Substitutions in a nanobody against 5-carboxymethyl-2-hydroxymuconate isomerase

Target, a gammaproteobacterial 5-carboxymethyl-2-hydroxymuconate isomerase: MPHCIIEYSEGLEASTAPADLINAVFQGALSSGLFTEPDIKTRALCYKHYQTGSKQQEFVHVTLKILSGRTIEQRSDLSEAVLKGLQVIELSDVSLTVEVCNMEKYSYAKAVQ

Starting nanobody, numbered sequentially along its chain: QVQLVESGGGLVQPGGSLRLSCAASGSSIRFAPVGWYRQAPGKQRELVAHILIGGKTDYADSVKGRFTISRDNAKNTVYLQMNSLKPEDTAVYYCNELWYSPTLGRWVPARGYDSWGQGTQVTVSS

The predicted pose of the binder on its target:
């Protein structure tokens, strides 16, 4: 069950709708072939206060929390697929980063009501 | 913009084999879903196979077990290996980049149904 968590700097909203980031990450995660469409949970959090060096560069950072058991190759393909999804938006002068974090499958609980 | 060019079609006898190529230029298709479509005379275009970024594949029932889609990232090319060809496989074959439509619940051409290449003709006839 992938949880796709987008963190981005507020300055990015001048040129990009947060929904476009969400769609881009969703498309990347689904394109990896590791997940079924209804299981992908994507959300975004805006940061009003940030420091990115001497220039205040805008950023998007995506954390993909996935159940353990995938190979390093599968996880690497996943992070690159999501990065590609973000690059399709053609954002300019922005730092884009994606990481994949394992969640322990035997301590993960889910219910659909 | 990526451009996709189909090749490898031809005339073969029933039971024969062909390998189609979908060569990309302009940019890498390493991280894009790609599908092969076909259109027989008088028929609508149908998706026969697709491949996702991680290598996961899916096939139309009519070709499952006979066709194999694959990707060679070094050559920036997607292939369709077609074995045990039948007369009903006669069609123009097209490849396209795919996008998932949440509204339709399926993979569709990323640039719409108006963005097709020339295709490659496959004719299966004795």

The structures here are predicted, and every change in binding is computed from them rather than measured.

1. The first trial is G54D/Y100V. The binder's G54, in CDR2, hydrogen-bonds backbone to backbone with target S32; Y100, in CDR3, lies against target F26, L30 and E37, its backbone bonded to Q27. The variant is predicted to bind far worse. It has no reliable placement on the target, and the two effects cannot be separated.

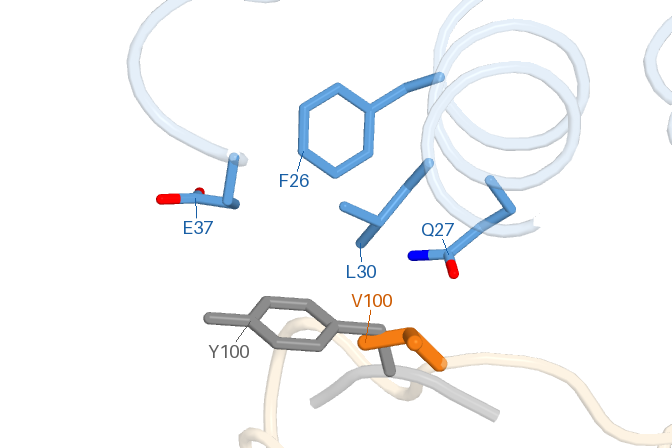
Y100V, with the old side chain gray, the new one orange and target F26, Q27, L30 and E37 blue. Each close-up shows one of several predicted models, with close polar atoms joined by dashes; only those that persist from model to model count as bonds in the text.

2. Y100S, again on the starting design, replaces only the ring covering target F26, L30 and E37. Binding is less likely, by the model. No dependable pose emerges; serine is probably too small to cover this largely nonpolar patch.

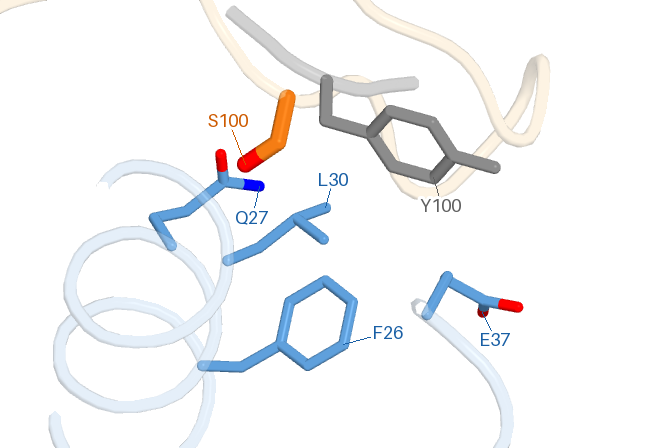
Y100S, superimposed on the earlier pose, with target F26, Q27, L30 and E37.

3. G54N adds a side chain where glycine offers only its backbone bond to target S32. The modelled interface improves greatly, and this becomes the baseline. Asparagine keeps that bond, rests against target S32 and G33, and hydrogen-bonds to the G33 backbone. Its amide probably suits the exposed main chain of this loop.

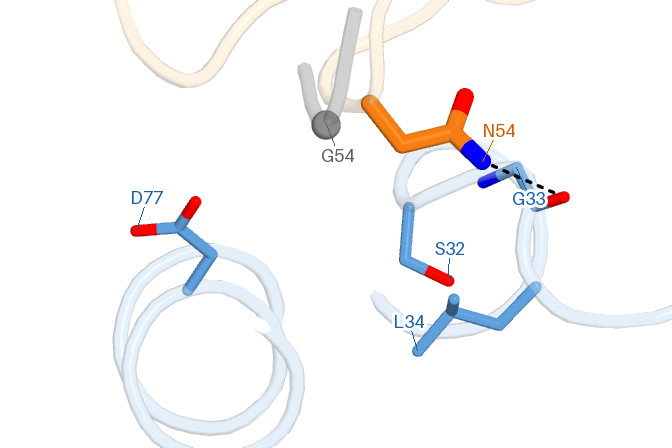
G54N beside target S32, G33, L34 and D77.

4. S28Y/Y100R changes a CDR1 serine that grazes target K84 and the tyrosine over target F26, L30 and E37. Predicted binding is far worse. The model finds no convincing pose, so contacts cannot tell us which substitution is responsible.

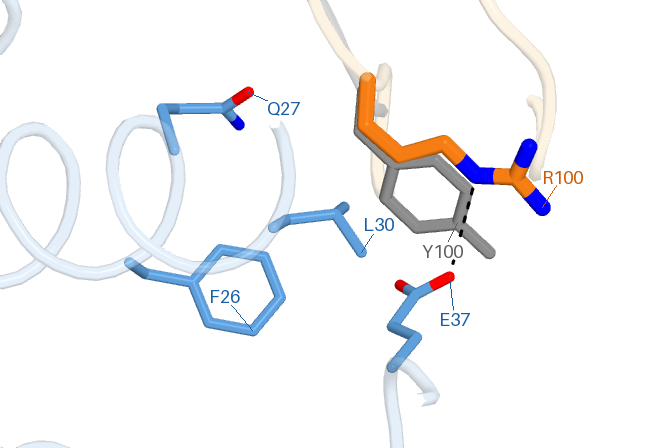
Y100R with target F26, Q27, L30 and E37.

5. S28L/I53F alters the same serine and an isoleucine that fits against target S31, S32 and A81, backbone-bonded to S31. The modelled interface deteriorates. The binder's L28 finds no lasting partner, while F53 keeps the old contacts and reaches target D77. CDR3 gains some packing, but binder L52 leaves target G33 and N54 loses its backbone bond, suggesting that the larger ring displaces CDR2.

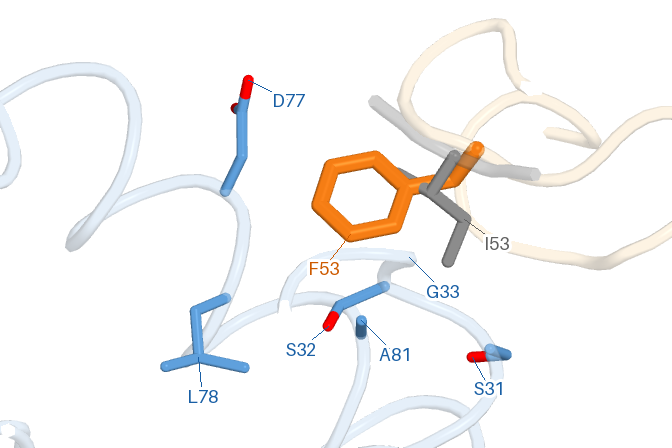
I53F among target S31, S32, D77 and A81.

6. P33L/L52Y replaces a proline touching target S31 and a leucine touching target G33. The pair is predicted to bind better and is carried forward. The new leucine still meets target S31, the tyrosine spans S31 and G33, and binder W99 picks up target V88. A flat ring may cover the glycine well, though either substitution could be responsible.

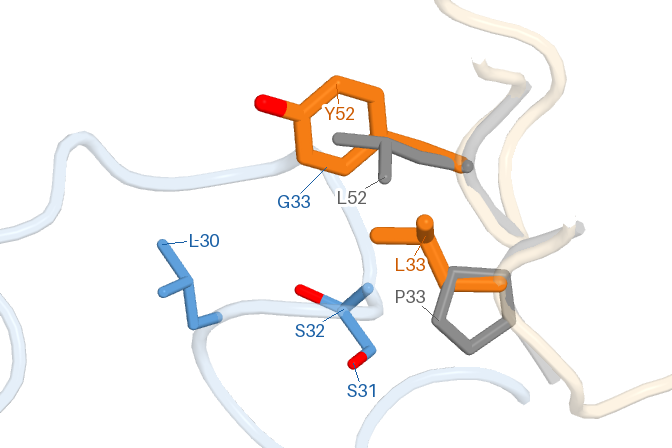
L52Y and P33L with target L30, S31, S32 and G33.

7. N54G/Y100R removes the amide bonded to target G33 and the ring over target F26, L30 and E37. By the model, this variant is far less likely to bind. Arginine forms a salt bridge with target E37 but loses F26, and glycine only brushes target S32 and D77. Undoing trial 3 probably accounts for part of the loss.

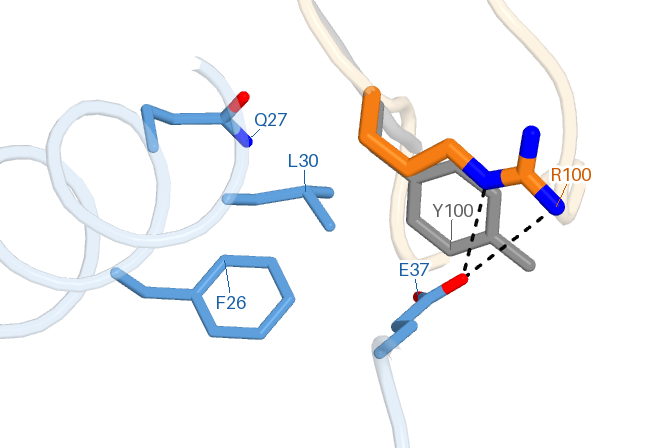
Y100R near target F26, Q27, L30 and E37.

8. Y100H/P102V changes that tyrosine and a nearby proline, both touching target F26. Predicted binding is essentially unchanged, so the baseline stays. Histidine retains target L30 and the backbone bond to Q27, while valine merely skims F26 and E37. Binder W99 gains target A24 and G85, and binder R111 gains target V88. These contacts may compensate, or a smaller ring may suffice at position 100.

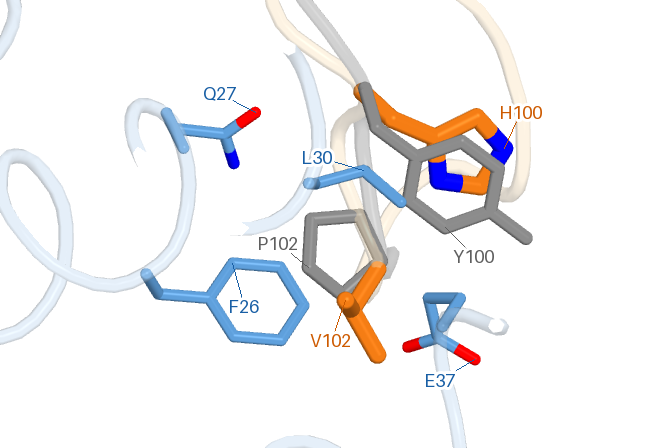
Y100H and P102V with target F26, Q27, L30 and E37.

9. F31N replaces a CDR1 phenylalanine lying along target D77 and E80, its backbone bonded to K84. The variant is predicted to bind worse. Asparagine keeps the bond and leans on target K84 but leaves both acidic residues. The ring's broad cover of this helix seems to matter despite the charged surface.

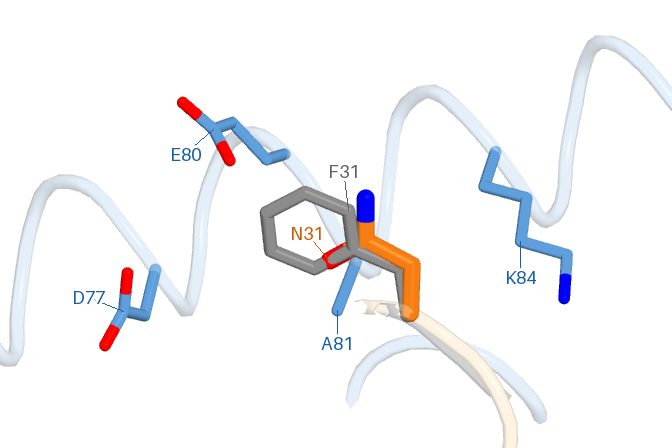
F31N beside target D77, E80, A81 and K84.

10. Y52L/W99L exchanges the tyrosine on target S31 and G33 and the tryptophan on target Q27 and V88. The modelled interface deteriorates sharply. The binder's L52 holds only target G33, and L99 scarcely reaches target Q27, although binder K56 gains a bond to the G33 backbone. Leucine probably lacks the necessary span at one or both positions.

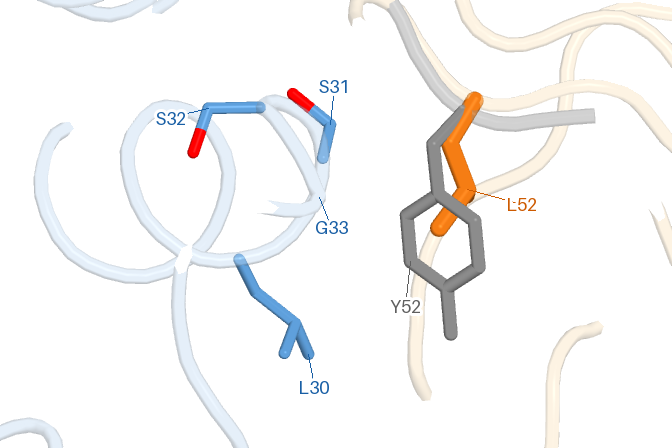
Y52L with target L30, S31, S32 and G33.

11. A32S adds a hydroxyl to a binder alanine that only just reaches target K84. The model makes binding more likely, and the substitution joins the baseline. The serine hydrogen-bonds to that lysine, which plausibly outweighs the contact lost between binder Y100 and target F26.

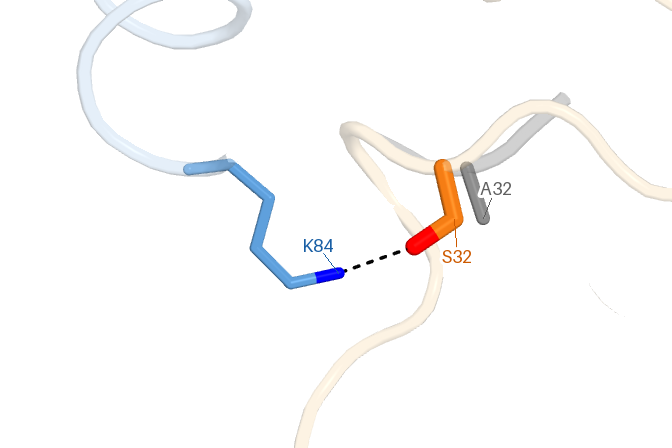
A32S next to target K84.

12. P102I/R111L changes the proline against target F26 and an arginine now resting on target V88. The modelled interface is about as good as before, and neither substitution is kept. Isoleucine holds target F26, while leucine makes no stable contact. Binder F31 gains target A81 and binder Y100 regains target F26, perhaps balancing that loss.

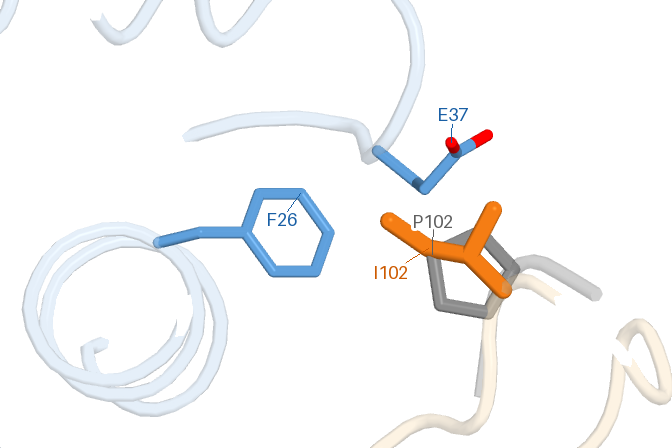
P102I with target F26 and E37.

13. Y100N/R111Y replaces the tyrosine on target L30 and E37 and the arginine on target V88. The result is predicted to bind far worse. The new tyrosine preserves the V88 contact, and asparagine keeps target L30 and Q27 but loses E37; binder P102 also leaves target F26. Histidine made the same contacts as asparagine in trial 8, so the missing ring may matter, but the contacts do not explain so large a drop.

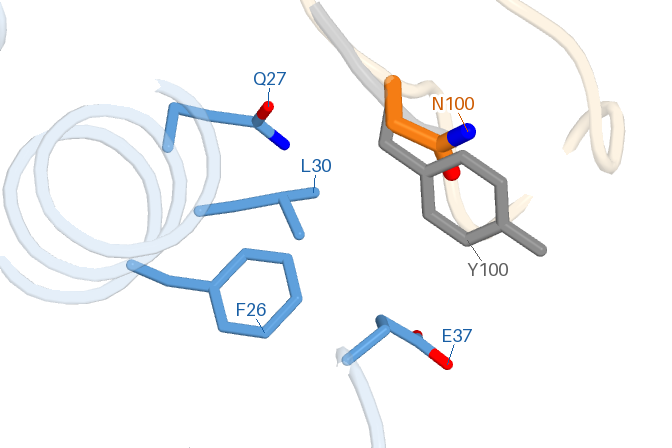
Y100N with target F26, Q27, L30 and E37.

14. R30W replaces a CDR1 arginine that forms a salt bridge with target D77. Binding becomes less likely, by the model. Tryptophan finds no persistent contact, so losing the charge pair is the likely cost.

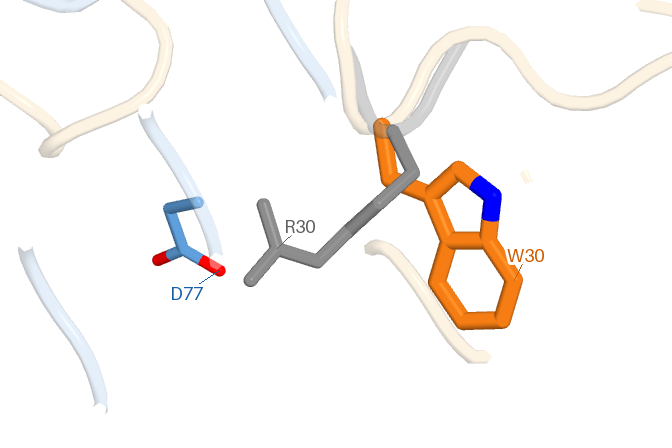
R30W beside target D77.

15. E97F/P102L changes a glutamate salt-bridged to target K84 and the proline on target F26. The modelled interface improves, giving a new baseline. Phenylalanine has no consistent target contact, but leucine reaches both F26 and E37. Binder S27 now hydrogen-bonds to target K84, and binder R111 pairs with target D20 and touches I89. The gain could come from leucine's reach or from these indirect adjustments.

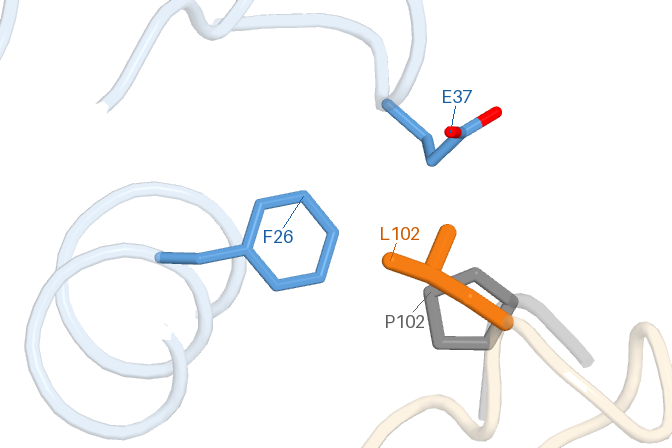
P102L with target F26 and E37.

16. Y52S/W99L replaces the tyrosine over target S31 and G33 and the tryptophan between target Q27 and V88. The model finds this variant far less likely to bind. It yields no trustworthy pose. As in trial 10, lost aromatic surface is a reasonable explanation, but neither position is tested alone.

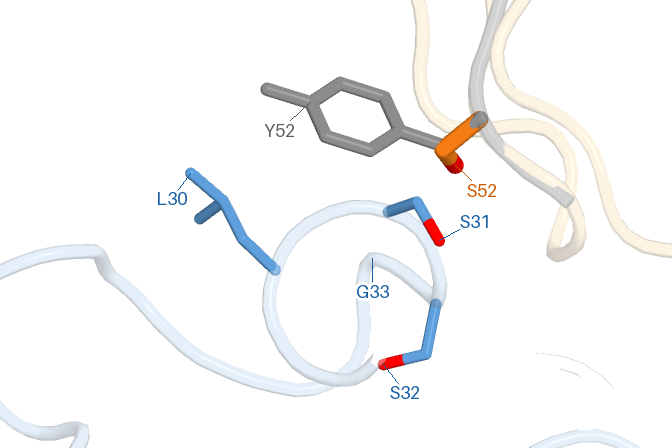
Y52S with target L30, S31, S32 and G33.

17. F31K/R111H changes the ring on target D77 and E80 and the arginine engaging target D20, V88 and I89. Predicted binding is far worse. Lysine forms a salt bridge with target E80 but leaves D77, and histidine disengages. Binder S27 and S28 lose their bonds to target K84, and binder W99 loses target V88. The new charge pair apparently cannot offset losses across both loops.

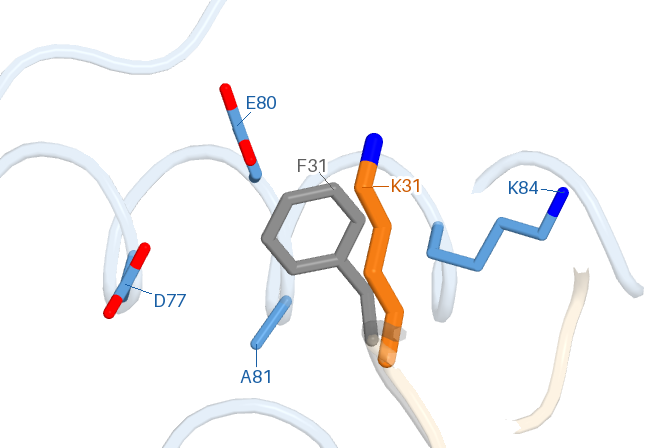
F31K beside target D77, E80, A81 and K84.

The best design comes from trial 15, carries A32S/P33L/L52Y/G54N/E97F/P102L, and is predicted to bind far better than the start.

Its sequence: QVQLVESGGGLVQPGGSLRLSCAASGSSIRFSLVGWYRQAPGKQRELVAHIYINGKTDYADSVKGRFTISRDNAKNTVYLQMNSLKPEDTAVYYCNFLWYSLTLGRWVPARGYDSWGQGTQVTVSS

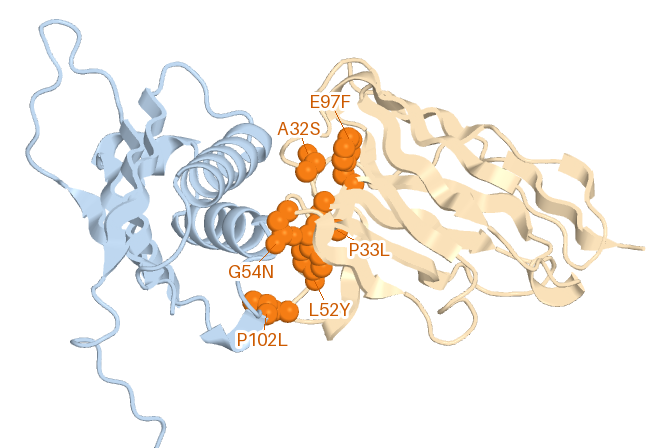
The final complex, with the target pale blue, the binder pale orange and side chains that differ from the start as orange spheres.

The predictions favor a binder whose CDR2 follows the target backbone from S31 to G33. Asparagine at binder position 54 gives the largest isolated gain, and it sits beside isoleucine at 53 and tyrosine at 52, the latter introduced together with leucine at 33. In CDR1, they favor arginine at 30 to pair with target D77, phenylalanine at 31 to cover target D77 and E80, and serine at 32 to bond with target K84.

In CDR3, the model prefers large side chains: binder W99 across target Q27 and V88, Y100 and the untested W107 on target L30, and R111 reaching target D20, V88 and I89. Position 102 appears to accept several aliphatic residues near target F26, with leucine favored in combination with E97F.

The predictions argue against serine at binder position 100 and, on the evidence of paired substitutions, against other nonaromatic residues there, extra bulk at 53, and shrinking 52 and 99 together. Both variants that trade an aromatic ring for a salt bridge, each alongside another substitution, are predicted to bind far worse.